# Designing a minibinder against SecA

The target is bacterial preprotein translocase subunit SecA.

Target sequence: MIGTVLKKVIGSKNERDLKKLQPLVACINDLEAEVNKLKDHQLQAKTPEFKERIERGEPLDEILPEAFAVVRETSRRVLGERHFDAQLIGGIVLHKGKIAEMKTGEGKTLASTLPAYINALK

Starting binder sequence: QKKIKKLKKKIKKSKNPEKLEKILRILLKLFKDDDLDDEETVRNIYRSIEVVAYLFPDDDVEELLELV

Modelled complex:
Amino acid sequence: MIGTVLKKVIGSKNERDLKKLQPLVACINDLEAEVNKLKDHQLQAKTPEFKERIERGEPLDEILPEAFAVVRETSRRVLGERHFDAQLIGGIVLHKGKIAEMKTGEGKTLASTLPAYINALK
Amino acid sequence: QKKIKKLKKKIKKSKNPEKLEKILRILLKLFKDDDLDDEETVRNIYRSIEVVAYLFPDDDVEELLELV
């Protein structure tokens, strides 16, 4: 009984929080075409670019969509696996420190690459 | 945990251990509720390192990729 009620409340809040993330996901998806065209060395060159922008004080919110688009393309090239929207959302949620109940398999692997990269830039 | 311990030793011997340790530490935090004795879990951690490390193109990254 109590576990069922808690699950209902948590699920409902997660749904509203996830809907608020859709514009960010759309921003990431809007970048796909141009990131997809980058050569490998151009993709890797984004890392020092992002580090310099962070050091100069550029807001993380402006860098995050570009960084996630870069990681998605890298995952597609390196693993043959492209992040879909739920995995992008999972990455954002993990980055914000919220607990996301994800299976250990490929879903969590891809989602975790996103916050791992962002934190490694700092 | 034997595979994670081995990976940590390899990272400490790399040319850029601070960066790779940071990546691993972040991933272990994200996988903290998982069974790290499970080979699939550890393999998935390695795959995440592979993707992130690819974006940091130095000699240590190439060595780590060969481990995977």

All structures and outcomes here come from computation, not from experimental measurement.

## 1. Y54→F

Problem: If built, would a binder with Y54→F in helix 3 bind better than its parent sequence, the starting design?

Solution: Probably not; they are predicted to be even. Removing the hydroxyl costs a hydrogen bond to target D40, but the ring still rests against target D40, Q44, T74 and V78. The ring seems to matter more than the hydroxyl. Y54 stays.

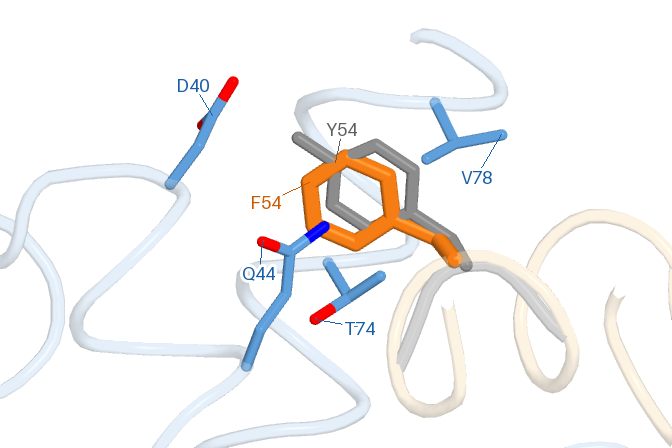
Y54→F beside target D40, Q44, T74 and V78, with the old side chain gray, the new one orange and target residues blue. In every panel, a dashed line is a polar contact in that particular model; only those that persist from model to model count as bonds in the text.

## 2. L55→M

Problem: Does L55→M, in binder helix 3, disrupt association with the target?

Solution: No, predicted association is unaffected. L55 occupies a largely hydrophobic pocket formed by target L43, V70, V71, T74 and Y117. Flexible, similarly sized methionine fits much the same way, trading target V71 for Q44. L55 stays.

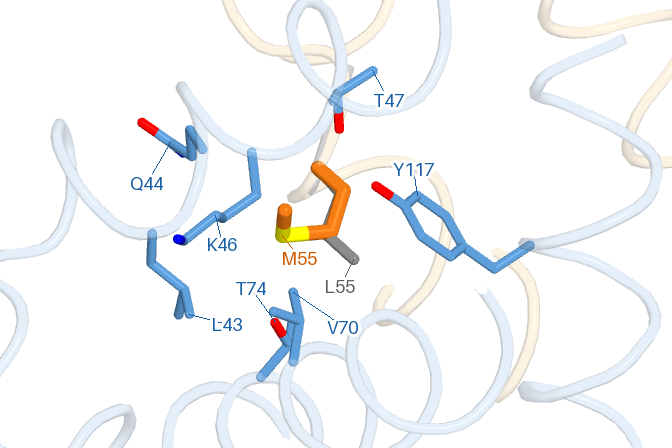
L55→M among target L43, Q44, V70, T74 and Y117.

## 3. K19→Y, I26→T and T41→N

Problem: Do K19→Y and I26→T in binder helix 2, with T41→N in helix 3, strengthen or weaken the complex?

Solution: They strengthen it, by prediction. Y19 only grazes target A120, but replacing lysine removes a positive charge near target K51. T26 stays against target A116, reaches P115 and hydrogen-bonds to N119, which isoleucine could only touch. N41 gains contact with target T104.

Elsewhere, binder L30 reaches target P115 and binder V51 reaches V78, while binder S48 loses its hydrogen bond to S112 and binder F56 leaves L121. Reduced repulsion and better polar pairing may both help, though neither is isolated. This candidate becomes the parent sequence.

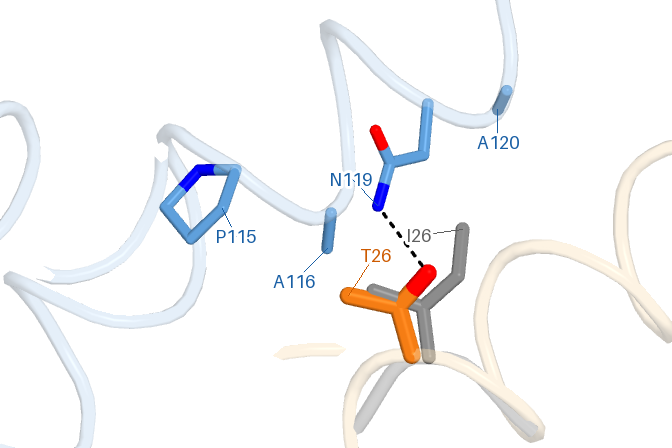
I26→T beside target P115, A116, N119 and A120.

## 4. R47→K

Problem: What does R47→K, in binder helix 3, do to the strength of the complex?

Solution: Nothing notable is predicted. Lysine keeps the contact with target L79 but loses the salt bridge to E81, and binder L30 slips off target P115. That salt bridge appears dispensable. R47 stays.

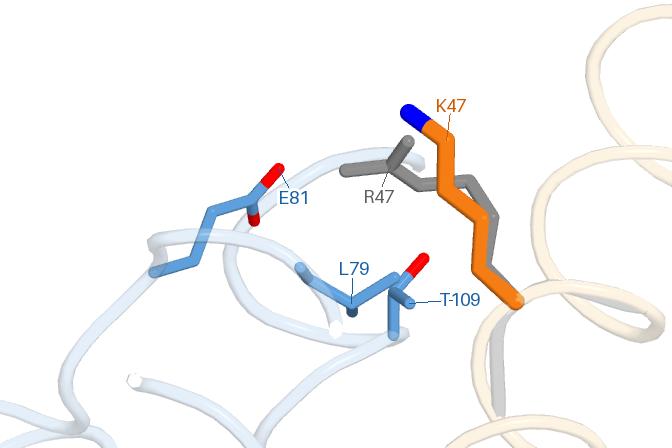
R47→K near target L79, E81 and T109.

## 5. N44→R, R47→K and L65→Y

Problem: Is the interaction likely to be reinforced by N44→R and R47→K in binder helix 3, plus L65→Y in helix 4?

Solution: No, it is predicted to be undermined. Binder N44 touches target T104 and hydrogen-bonds to T109; the longer arginine gives up that bond and lies against G105, E106 and T109. K47 again lacks the bridge to target E81, and binder position 65 has no stable target contact in either form. R47→K is neutral alone, so suspicion falls on the other mutations or the combination. None is kept.

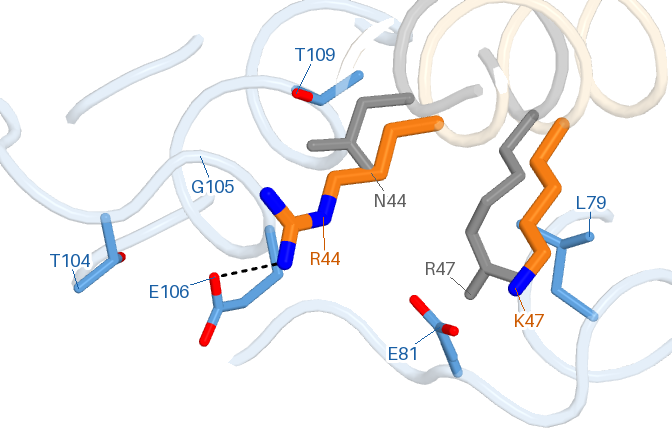
N44→R and R47→K near target L79, E81, G105, E106 and T109.

## 6. D34→E, N44→R and R47→K

Problem: Would a binder combining the loop mutation D34→E with N44→R and R47→K outdo the parent sequence?

Solution: Probably not; the predictions are about level. E34 preserves the hydrogen bond to target T104 and the salt bridge to K108. R44 now bonds to the backbone of target G105, and K47 holds E81 while touching L79 and T109. These pairings may offset the lost bond to target T109, so arginine at binder position 44 is not always costly. The parent sequence stands.

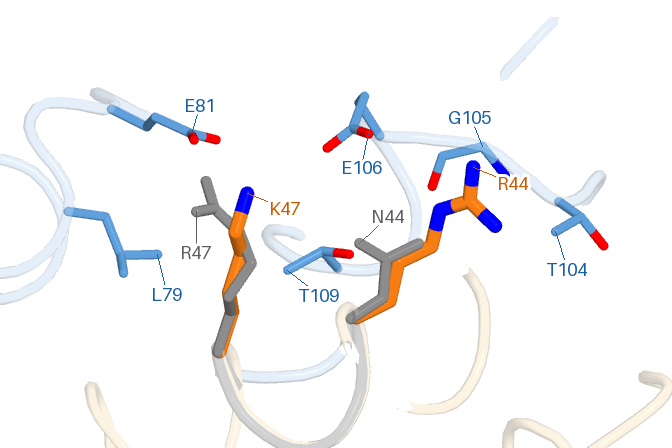
R47→K and N44→R near target L79, E81, G105 and T109.

## 7. L30→I

Problem: Does L30→I, in binder helix 2, disrupt association with the target?

Solution: No, predicted association is promoted. Isoleucine retains leucine's contacts with target L94, S112 and P115 and its backbone hydrogen bond to K108, and now also nestles against K108. Binder S48 regains its bond to target S112. Branching closer to the backbone plausibly suits this surface better. I30 joins the parent sequence.

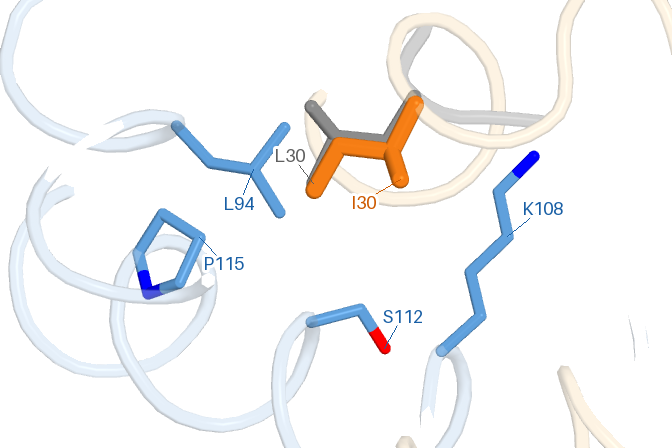
L30→I among target L94, K108, S112 and P115.

## 8. D59→E

Problem: Does the binder loop mutation D59→E strengthen or weaken the complex?

Solution: Neither, according to the model. Neither side chain makes lasting contact with the target, and the charge is unchanged, so there is little for the target to sense. D59 stays.

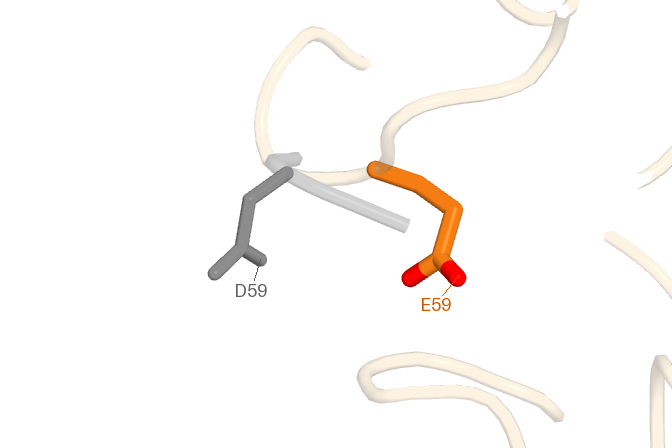
D59→E, with no target residue close enough to draw.

## 9. L55→W

Problem: What does L55→W do to the strength of the complex?

Solution: It is predicted to weaken it. Tryptophan touches target L43, Q44 and T74 but loses V70, V71, Y117 and the backbone hydrogen bond to T47. Binder Y54 also loses its packing against target D40 and its backbone bond to Q44, and binder R47 leaves target L79. A pocket that accepts leucine or methionine is probably too small for this double ring. L55 stays.

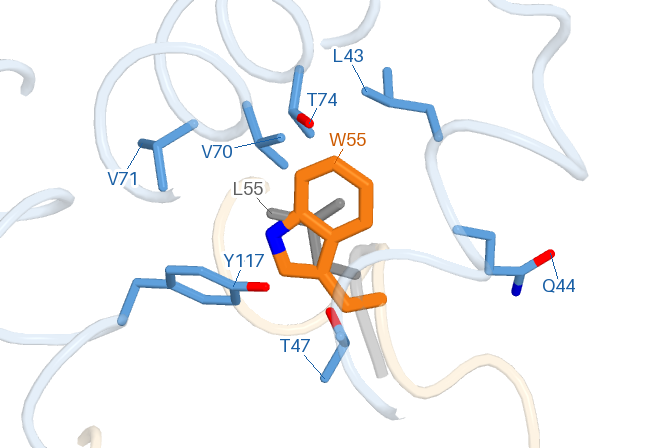
L55→W at the pocket of target L43, V70, V71, T74 and Y117.

## 10. F31→L

Problem: Is the interaction likely to be reinforced by F31→L in binder helix 2?

Solution: No, the model expects it to suffer. Leucine still touches target K108, and the losses appear in helix 3: binder N44 and S48 lose hydrogen bonds to target T109 and S112, and binder V51 leaves T113. The larger ring may help position the helices. F31 stays.

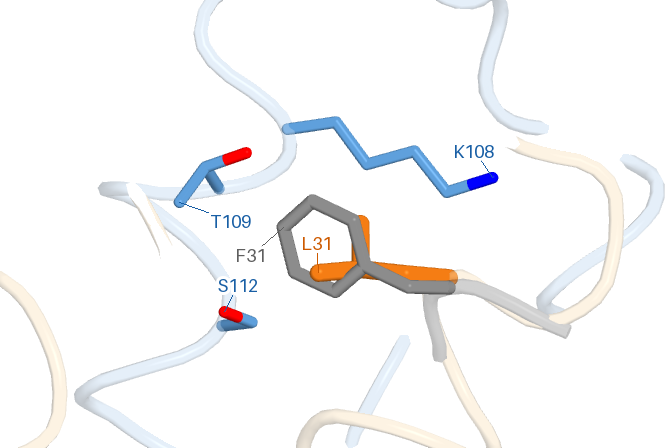
F31→L near target K108, T109 and S112.

## 11. L27→A, R47→F and P57→A

Problem: Would a binder with L27→A in helix 2, R47→F in helix 3 and P57→A in the following loop bind better than the parent sequence?

Solution: Most likely yes, the model predicts. Binder R47 touches target L79 but has no salt bridge in this parent sequence. F47 covers both L79 and T109, offering a broad nonpolar face. A57 keeps proline's contact with target Q44, whereas A27 gives up S112 and A116.

Binder Y19, K22 and F31 gain contacts with target A120, N119 and S112, respectively. Binder I23 leaves A120, and binder S48 loses its hydrogen bonds. The helices may be settling differently, but no single mutation can take the credit. All three enter the parent sequence.

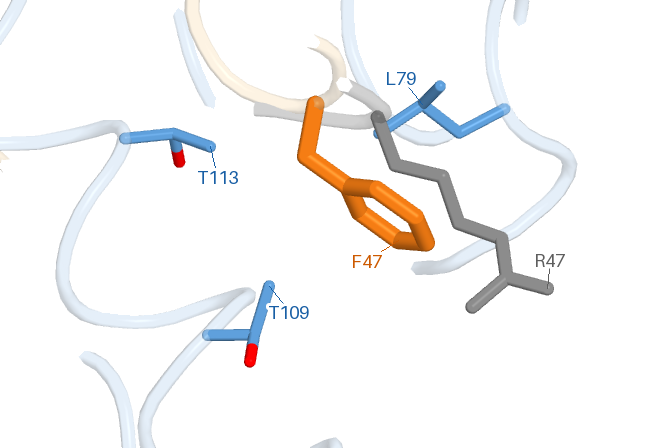
R47→F beside target L79, T109 and T113.

## 12. Y54→F

Problem: In the updated parent sequence, does Y54→F disrupt association?

Solution: No, computed association is essentially unchanged. The hydrogen bond to target D40 disappears again, while the ring keeps its neighbours and adds target L43. This supports the reading that the hydroxyl is optional. Y54 stays.

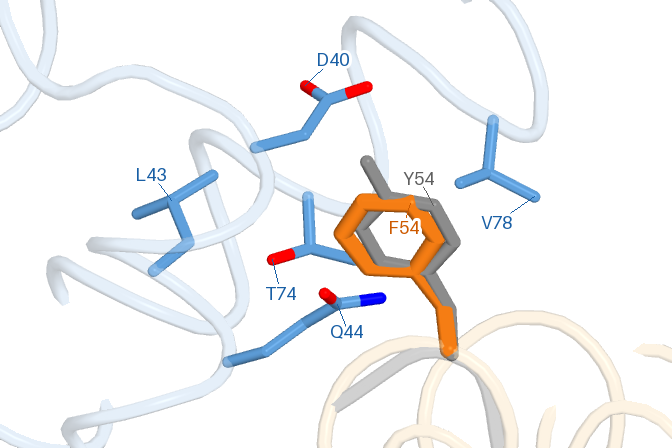
Y54→F among target D40, L43, Q44, T74 and V78.

## 13. K22→T

Problem: Does K22→T, in binder helix 2, strengthen or weaken the complex?

Solution: It is predicted to do neither. The shorter threonine still touches target N119 but loses A120 and the hydrogen bond to the backbone of K122. Those contacts apparently contribute little. K22 stays.

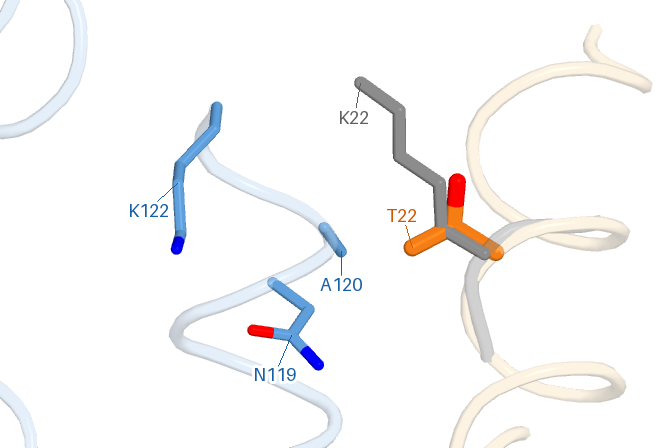
K22→T near target N119, A120 and K122.

## 14. Y19→T, D34→E and N44→R

Problem: What do the binder mutations Y19→T, D34→E and N44→R do to the strength of the complex?

Solution: They weaken it greatly in the prediction. T19 merely brushes target A120, where tyrosine made proper contact. R44 touches target T109 without hydrogen-bonding, and has no replacement bond to G105 this time. E34 keeps its links to target T104 and K108.

Elsewhere, binder E50 shifts from target L79 to V78, and binder S48 and V51 regain S112 and T113. The losses at binder positions 19 and 44 are plausible causes, though the contacts hardly explain so large a drop. Nothing is carried forward.

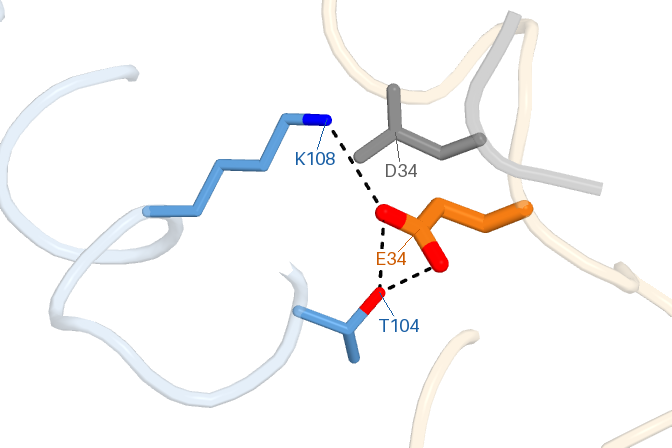
D34→E beside target T104 and K108.

## 15. D34→E

Problem: Is the interaction likely to be reinforced by D34→E alone?

Solution: No, it is expected to stay as it is. Binder E34 loses the hydrogen bond to target T104 but lies against K108 and keeps the salt bridge. Either acid seems to serve, which points to the other mutations, or the combination, for the previous candidate's decline. D34 stays.

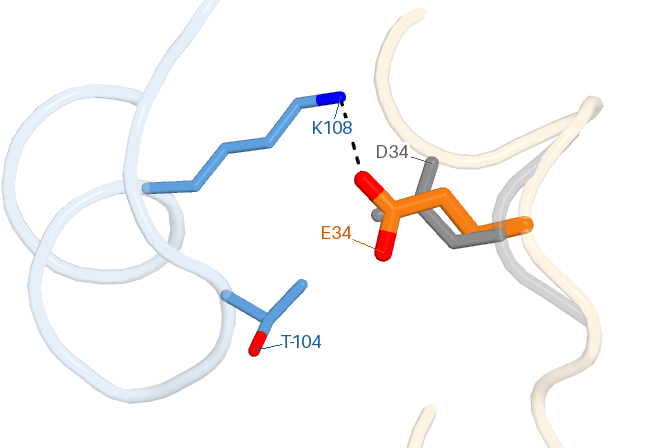
D34→E on its own, near target T104 and K108.

## 16. Y19→L, D34→A and F56→D

Problem: Would a binder with Y19→L, D34→A and, in helix 3, F56→D beat the parent sequence?

Solution: Probably not; it is predicted to fall far short. The model cannot place it reliably, so only the old contacts offer clues. Binder F56 lies among target T47, K51, Y117, A120 and L121, a largely nonpolar setting where burying aspartate should be costly. A34 cannot form a salt bridge to target K108, and L19 replaces the ring that meets A120. Their separate effects are unknown, and none is kept.

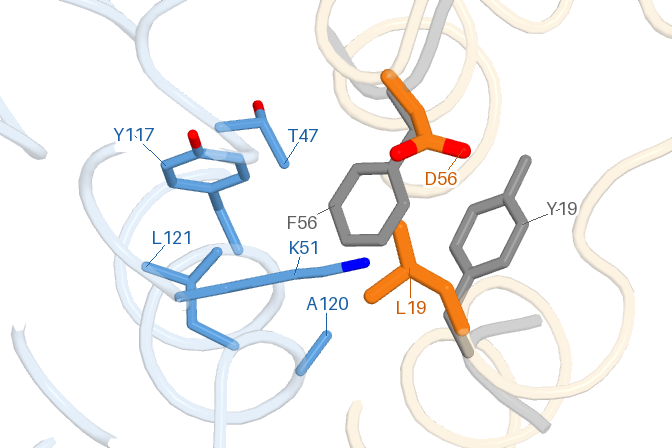
F56→D and Y19→L with target T47, K51, Y117, A120 and L121.

## What the predictions favor

Candidate 11 is the best overall, predicted to bind far better than the start, with a confidently modelled interface. It carries K19→Y, I26→T, L27→A, L30→I, T41→N, R47→F and P57→A.

Final binder sequence: QKKIKKLKKKIKKSKNPEYLEKILRTALKIFKDDDLDDEENVRNIYFSIEVVAYLFADDDVEELLELV

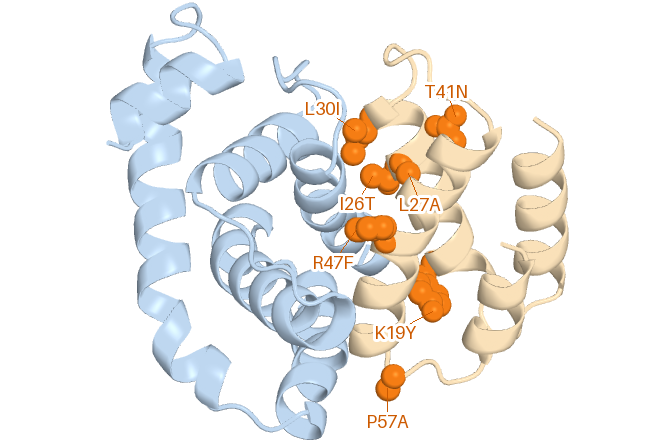
The final complex, with the target pale blue, the binder pale orange and side chains that differ from the start as orange spheres.

The predictions favor well-fitted nonpolar side chains on binder helices 2 and 3: an aromatic ring at 54, leucine or methionine at 55, isoleucine at 30 and phenylalanine at 31. Binder V51, V52 and F56 complete the surface. Y19, T26 and F47 belong to improved candidates, although each arrives with other mutations.

Among polar contacts, the predictions support keeping an acid at binder position 34 opposite target K108 and, more tentatively, binder N44 facing target T109. The binder's bonds to target D40, E81 and K122 appear optional.

The mutations to avoid are L55→W and F31→L and, on evidence from combinations only, F56→D, D34→A and shrinking Y19.